Nanobody changes at the surface of a SunI-like protein

The nanobody covered a patch formed by the target's C-terminal helix and tail, a short helix and strand from earlier in the chain, and a nearby loop. This surface mixed exposed aromatic side chains with charged ones. The target was the sublancin immunity protein SunI-like PH domain-containing protein from Paenibacillus.

Target sequence: MLGITVARKGDQLVIRWQLTKVEIPLEQIVSVIEDATYAGEIKDAIRIGLPQGTTDRIVIRTKDAAYLLFTTNAQSILTNINQYRDEYFKASS

Starting nanobody: QLQLVESGGGLVQAGGSMRLSCAASRNIAYLPMGWHRQAPGKQRELVAKILADRILYADSVKGRFTISRDNTKNTVYLQMNSLKVEDTAVYYCAALISSEKRRYWGQGTQVTVSS

Here is the predicted structure of the unmutated complex.
């Protein structure tokens, strides 16, 4: 699998790219936004994927860190992440 | 430990407005926060909850109540408009600390809506 994939594992967002796996607690996600440019203000972000050959950038900000995803499937990834966040939020009560 | 203190309750005429406050003893910016209420003889029920940019309301209060948060004051608010007699209850602030799998509660504040 060459592109970035996302999934939900319990209360975690799981991001996979090649041999890389990142798990982020859904409750710690502050924002998930598409950034169509290579934004300089996100200098300390944890980078996932390769900028070469990809058209889309997603920034995931959490309590502890920012993640910059390089992808060609931003719409799908955003939709899935926000669906996981909504499902977690509705069930947590 | 987390302490939550509600304030702002009281007596209000039906159709009126009231704002509740919940002051926290520490940073609540990244905690799931919510308001619950318990009417006499009924079980405690969710009114509204907030986590980051996600907000959810009970159907009975949608369009009338607004939950908000001021992280600089570690305070959560519940703005209640178009109040009805059936909104009469003790209102509780709650916070979820997932690492402890525990919800913390305030002492509650009484809201009484007279017709």
């Amino acid at each position: 699998m060459l592109g970035i994939t996302v999934a939900r594992k319990g209360d975690q967002l799981v991001i996979r790219w090649q041999l890389t796996k990142v798990e982020i607690p859904l409750e710690q996600i502050v924002s998930v936004i598409e950034d169509a440019t290579y934004a300089g203000e996100i200098k300390d972000a944890i980078r996932i994927g390769l900028p070469q050959g990809t058209t889309d950038r997603i920034v995931i900000r959490t309590k502890d860190a920012a993640y910059l995803l390089f992808t060609t499937n931003a719409q799908s990834i955003l939709t899935n992440i926000n669906q996981y966040r909504d499902e977690y939020f509705k069930a947590s009560s | 430990q987390l302490q939550l203190v509600e304030s702002g309750g009281g007596l209000v005429q039906a159709g009126g407005s009231m704002r509740l406050s919940c002051a926290a003893s520490r940073n609540i910016a990244y905690l799931p926060m919510g308001w619950h209420r318990q009417a006499p003889g009924k079980q405690r029920e969710l009114v509204a909850k907030i986590l980051a940019d996600r907000i959810l309301y009970a159907d009975s209060v949608k369009g009338r109540f607004t939950i908000s948060r001021d992280n600089t004051k570690n305070t959560v608010y519940l703005q209640m408009n178009s109040l009805k007699v059936e909104d009469t209850a003790v209102y509780y602030c709650a916070a979820l600390i997932s690492s402890e799998k525990r919800r913390y509660w305030g002492q509650g504040t009484q809201v009484t809506v007279s017709s």

All structures and binding outcomes here were computed, and none was measured. Numbering runs sequentially along each chain rather than by an antibody scheme. Every change was made in the binder and judged against the baseline, meaning the best design up to that point.

The first design made the change S98N in CDR3, where serine hydrogen-bonded to target E27. Predicted affinity stayed about level, and the starting sequence remained the baseline. Asparagine only grazed target D11, E27 and Y88, and binder A52 lost contact with target V30, suggesting that neither original contact was essential.

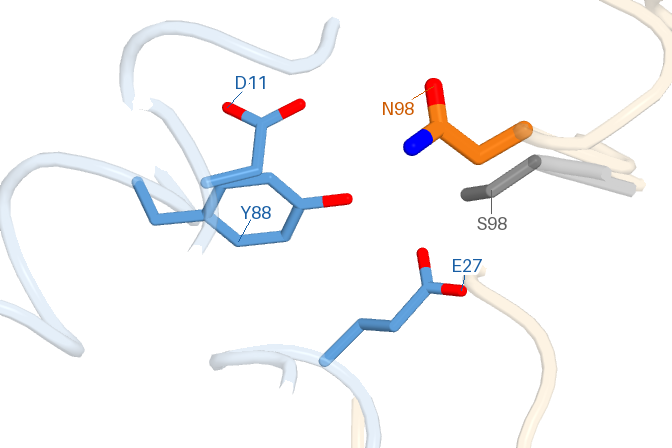
S98N beside target D11, E27 and Y88, with the old side chain in gray, the new one in orange and target residues in blue. Throughout, dashed lines are the polar contacts of just the one model drawn; the description keeps to bonds found in a majority of the models.

A52V enlarged a CDR2 alanine that rested against target V30. The design was predicted to bind worse and was dropped. It could not be placed reliably on the target, so crowding by the branched valine is only a guess.

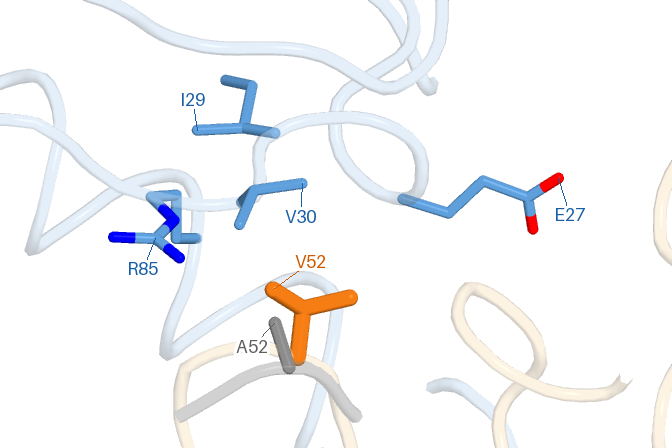
A52V laid onto the earlier design's pose, with target E27, I29, V30 and R85.

P32I replaced a CDR1 proline that only brushed target E27. Predicted affinity rose, and this became the baseline. Isoleucine lay against F89 on the target's C-terminal helix, while binder R54 gained packing against target R85 and binder A52 left target V30. Covering more of the exposed phenylalanine with a hydrophobic side chain probably helped, although removing proline may also have relaxed the backbone.

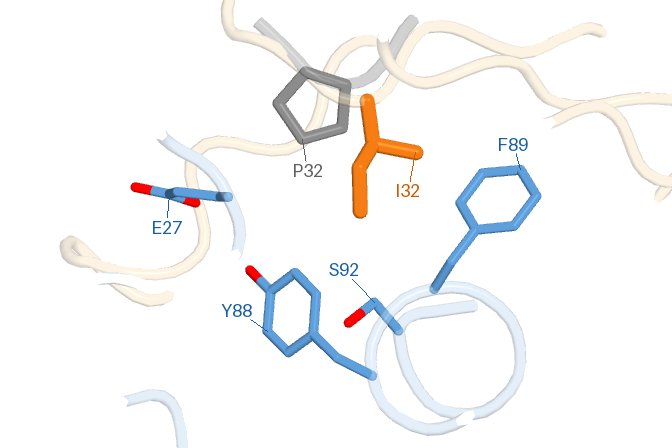
P32I with target E27, Y88, F89 and S92.

L31H changed the neighboring leucine, which had no consistent contact with the target. It was expected to enhance affinity and was carried forward with P32I. Histidine hydrogen-bonded to target E27, binder I32 reached target Y88, and binder S98 bonded to target D11. A hydrogen-bond donor plausibly suited this acidic spot better than leucine, which had nothing to offer a carboxylate.

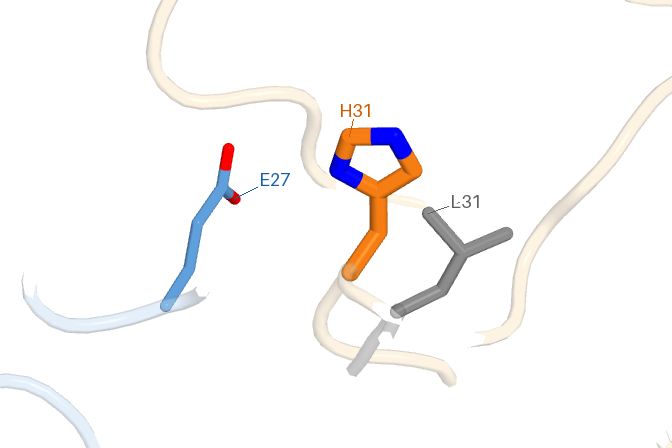
L31H with target E27.

R54L altered a CDR2 arginine with several partners on the target helix. It hydrogen-bonded to N82, formed a salt bridge with D86 and lay against R85 and F89, with its positive charge close to that of R85. Predicted affinity was essentially unchanged, so the baseline stood. Leucine kept the packing but not the polar bonds. The binder also lost the H31 bond to target E27, the I32 contact with target Y88 and the R103 packing against target S93. Relief from charge repulsion may have offset these losses.

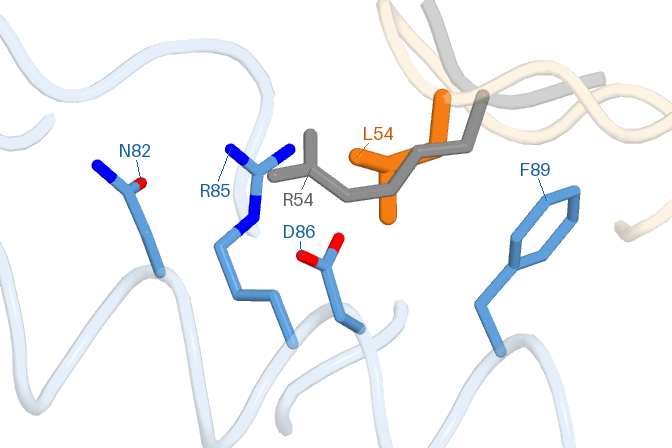
R54L with target N82, R85, D86 and F89.

L51I reshaped a CDR2 leucine nestled among target E27, Y88 and F89. By the model, this design was far less likely to bind, and it was discarded. Isoleucine still touched target E27 and F89 but missed Y88, and binder R54 stopped packing against target R85. The two isomers are similarly hydrophobic, so the likely problem was shape, with isoleucine branching too near the backbone to fill the same space.

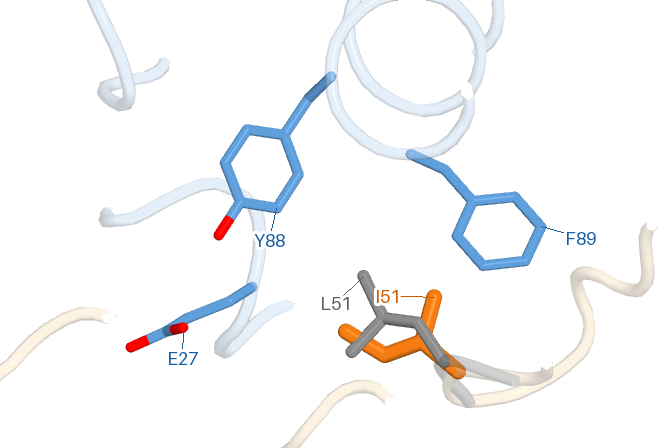
L51I with target E27, Y88 and F89.

S98G removed the CDR3 serine side chain, which by then hydrogen-bonded to target D11. The design was predicted to bind better, and the change joined P32I and L31H in the baseline. Glycine bonded to target E27 through its backbone. Since asparagine had brought no gain here in the starting sequence, small size or backbone freedom may have mattered more than a polar side chain.

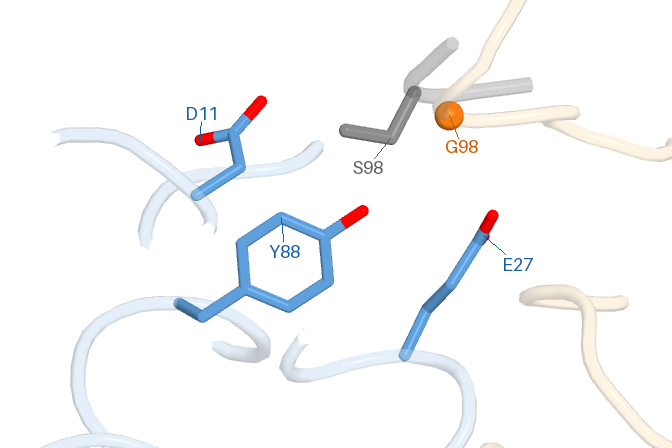
S98G with target D11, E27 and Y88.

R54Y put an aromatic ring in place of the arginine that contacted target N82, R85, D86 and F89. Predicted affinity fell, and arginine stayed. Tyrosine bonded to the backbone of target N82 and lay against the other three residues, but made no salt bridge. Leucine had lost that bridge without a net cost, so the bulk or rigidity of the ring may also have contributed.

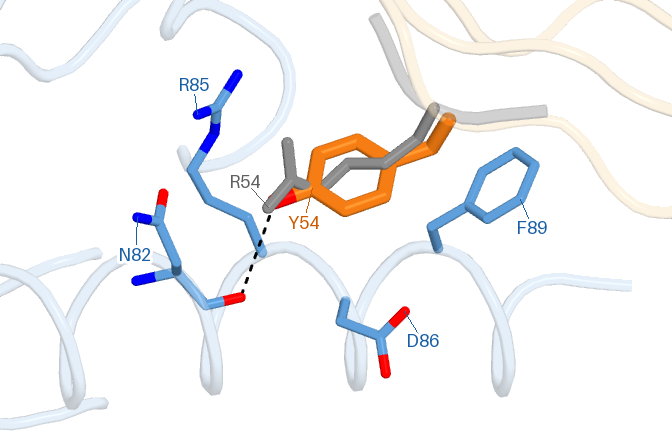
R54Y with target N82, R85, D86 and F89.

R103S shortened a CDR3 arginine that leaned on the target's terminal S93 and hydrogen-bonded to its backbone. The design was predicted to bind about as well, leaving the baseline in place. Serine made no lasting contact, which suggested that holding the very end of the target chain was worth little.

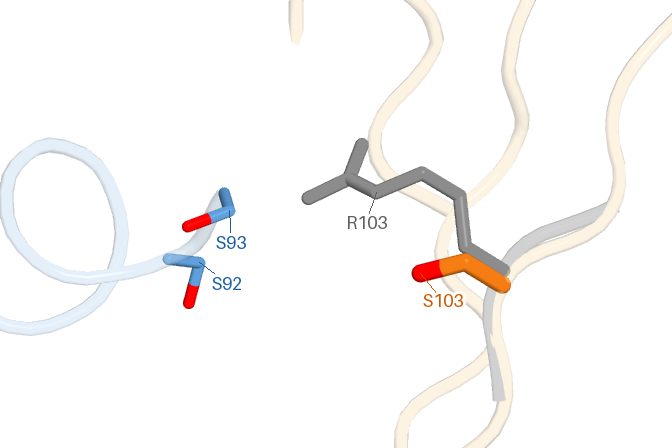
R103S with target S92 and S93.

D53W replaced the CDR2 aspartate that formed a salt bridge with target R85. It was expected to reduce affinity greatly and was not kept. Tryptophan merely skimmed target V30. Binder L51 also lost contact with target E27, and binder R54 lost its bond to target N82 and its packing against R85. Both the missing negative charge and the added bulk could have unsettled the loop, and this design could not separate them.

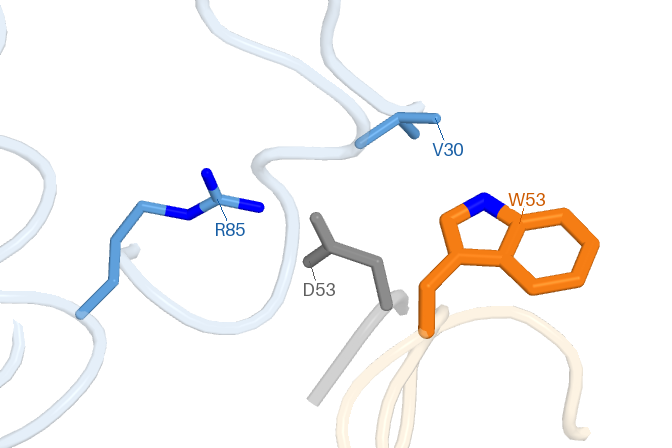
D53W with target V30 and R85.

Y30R exchanged a CDR1 tyrosine that lay across target V30 and K63. Predicted affinity fell sharply, so tyrosine was retained. Arginine touched only target K63, and binder H31 and L51 both lost their contacts with target E27. The ring had probably provided a broad surface for the valine and the lysine's hydrocarbon stem, whereas arginine brought a positive charge toward another one.

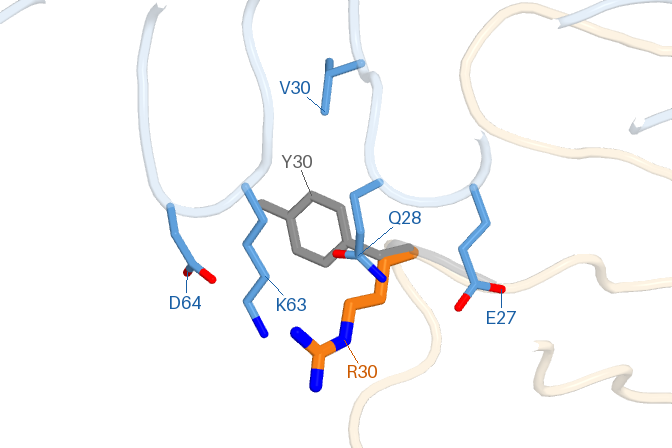
Y30R with target E27, Q28, V30, K63 and D64.

R54I again replaced the arginine that bonded to target N82 and D86 and rested on R85 and F89. This design was predicted to bind far worse and was set aside. Isoleucine kept only the packing, and binder K49 lost its hydrogen bond to the backbone of target K90. Leucine had touched the same residues with no net penalty, so the direct contacts did not explain the gap. Branching near the backbone may have been responsible, although leucine was tested before S98G entered the baseline.

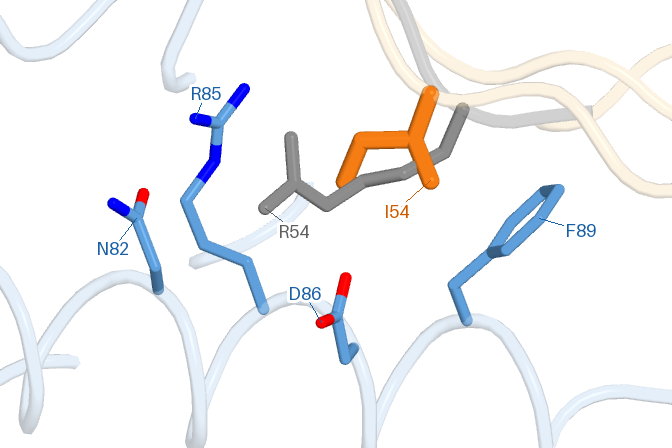
R54I with target N82, R85, D86 and F89.

R103H placed histidine where arginine held target S93. Predicted affinity hardly moved, and the baseline was kept. Histidine reproduced both the packing and the bond to the target backbone, so those contacts apparently did not require arginine.

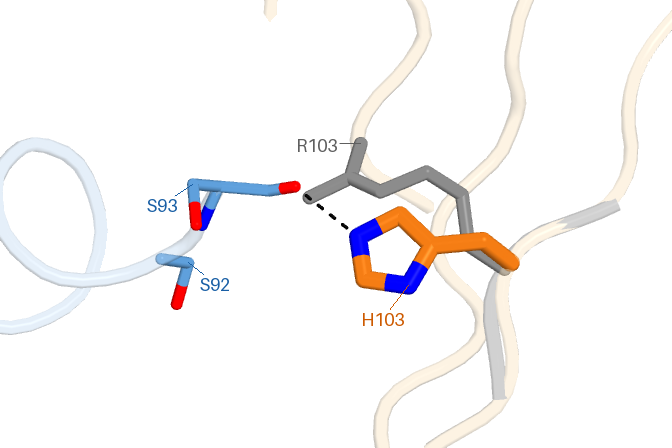
R103H with target S92 and S93.

R103Q swapped the same arginine, with its contacts to target S93, for glutamine. By the model, the design was about equally likely to bind, and it was not adopted. Glutamine made only glancing contact with target S93, adding to the evidence that this binder position contributed little.

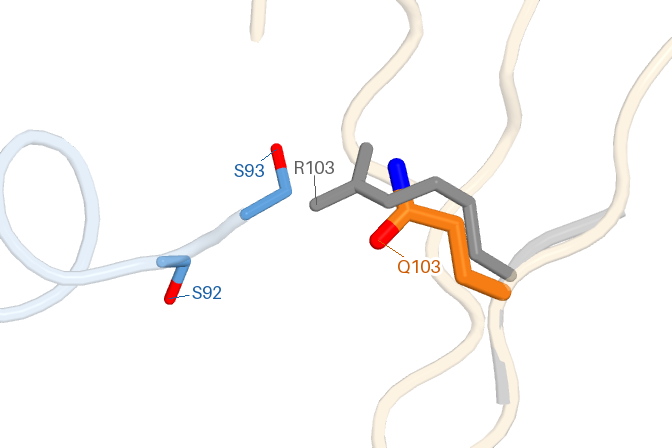
R103Q with target S92 and S93.

I50V trimmed a CDR2 isoleucine that scarcely reached target F89. It was expected to leave affinity much the same, and the baseline stood. Valine's contact was just as marginal, so the missing carbon had probably done little at the interface.

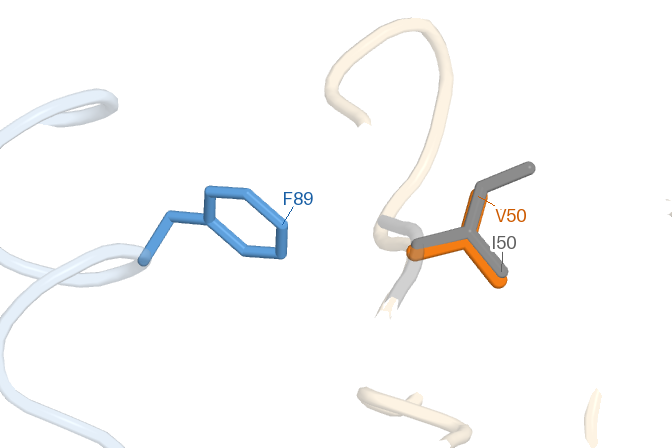
I50V with target F89.

H31N replaced the CDR1 histidine that hydrogen-bonded to target E27. Predicted affinity held roughly steady, and histidine stayed. Asparagine bonded to the same glutamate, consistent with a polar donor being more useful here than the ring itself.

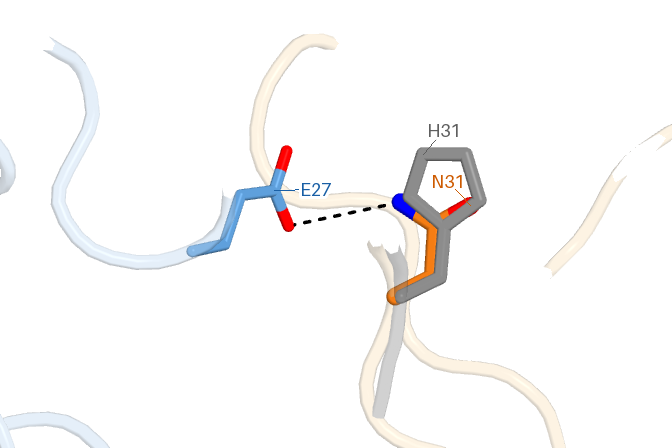
H31N with target E27.

The best design overall combined P32I, L31H and S98G. It was predicted to bind far better than the starting nanobody, with moderate confidence in the modelled interface.

Final nanobody: QLQLVESGGGLVQAGGSMRLSCAASRNIAYHIMGWHRQAPGKQRELVAKILADRILYADSVKGRFTISRDNTKNTVYLQMNSLKVEDTAVYYCAALIGSEKRRYWGQGTQVTVSS

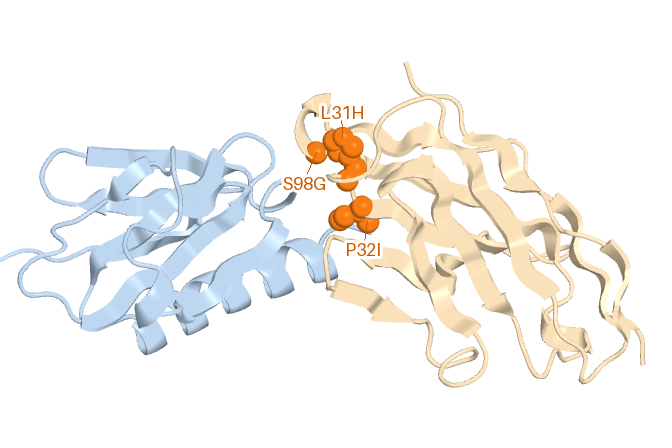
The whole final complex, with the target in pale blue, the binder in pale orange and the side chains that differ from the start as orange spheres.

Taken together, the predictions favored hydrophobic cover around target F89, supplied by binder I32, L51 and L56, with leucine's shape at 51 also reaching target Y88. Binder K49 bonded to the target backbone at F89, K90 and S92, and binder L96 rested on target S92, though K49, L56 and L96 were never varied. Near target E27, the model preferred a donor such as histidine or asparagine at binder position 31 and glycine at 98. It also favored keeping binder Y30 against target V30 and K63, and the small, acidic binder D53 opposite target R85.

Binder position 54 accepted arginine or, on an earlier baseline, leucine, while 50 and 103 tolerated the changes tried. The binder changes that the predictions argued against were side chains branched near the backbone at 51, 52 or 54, large aromatic rings at 53 or 54, and arginine in place of the tyrosine at 30.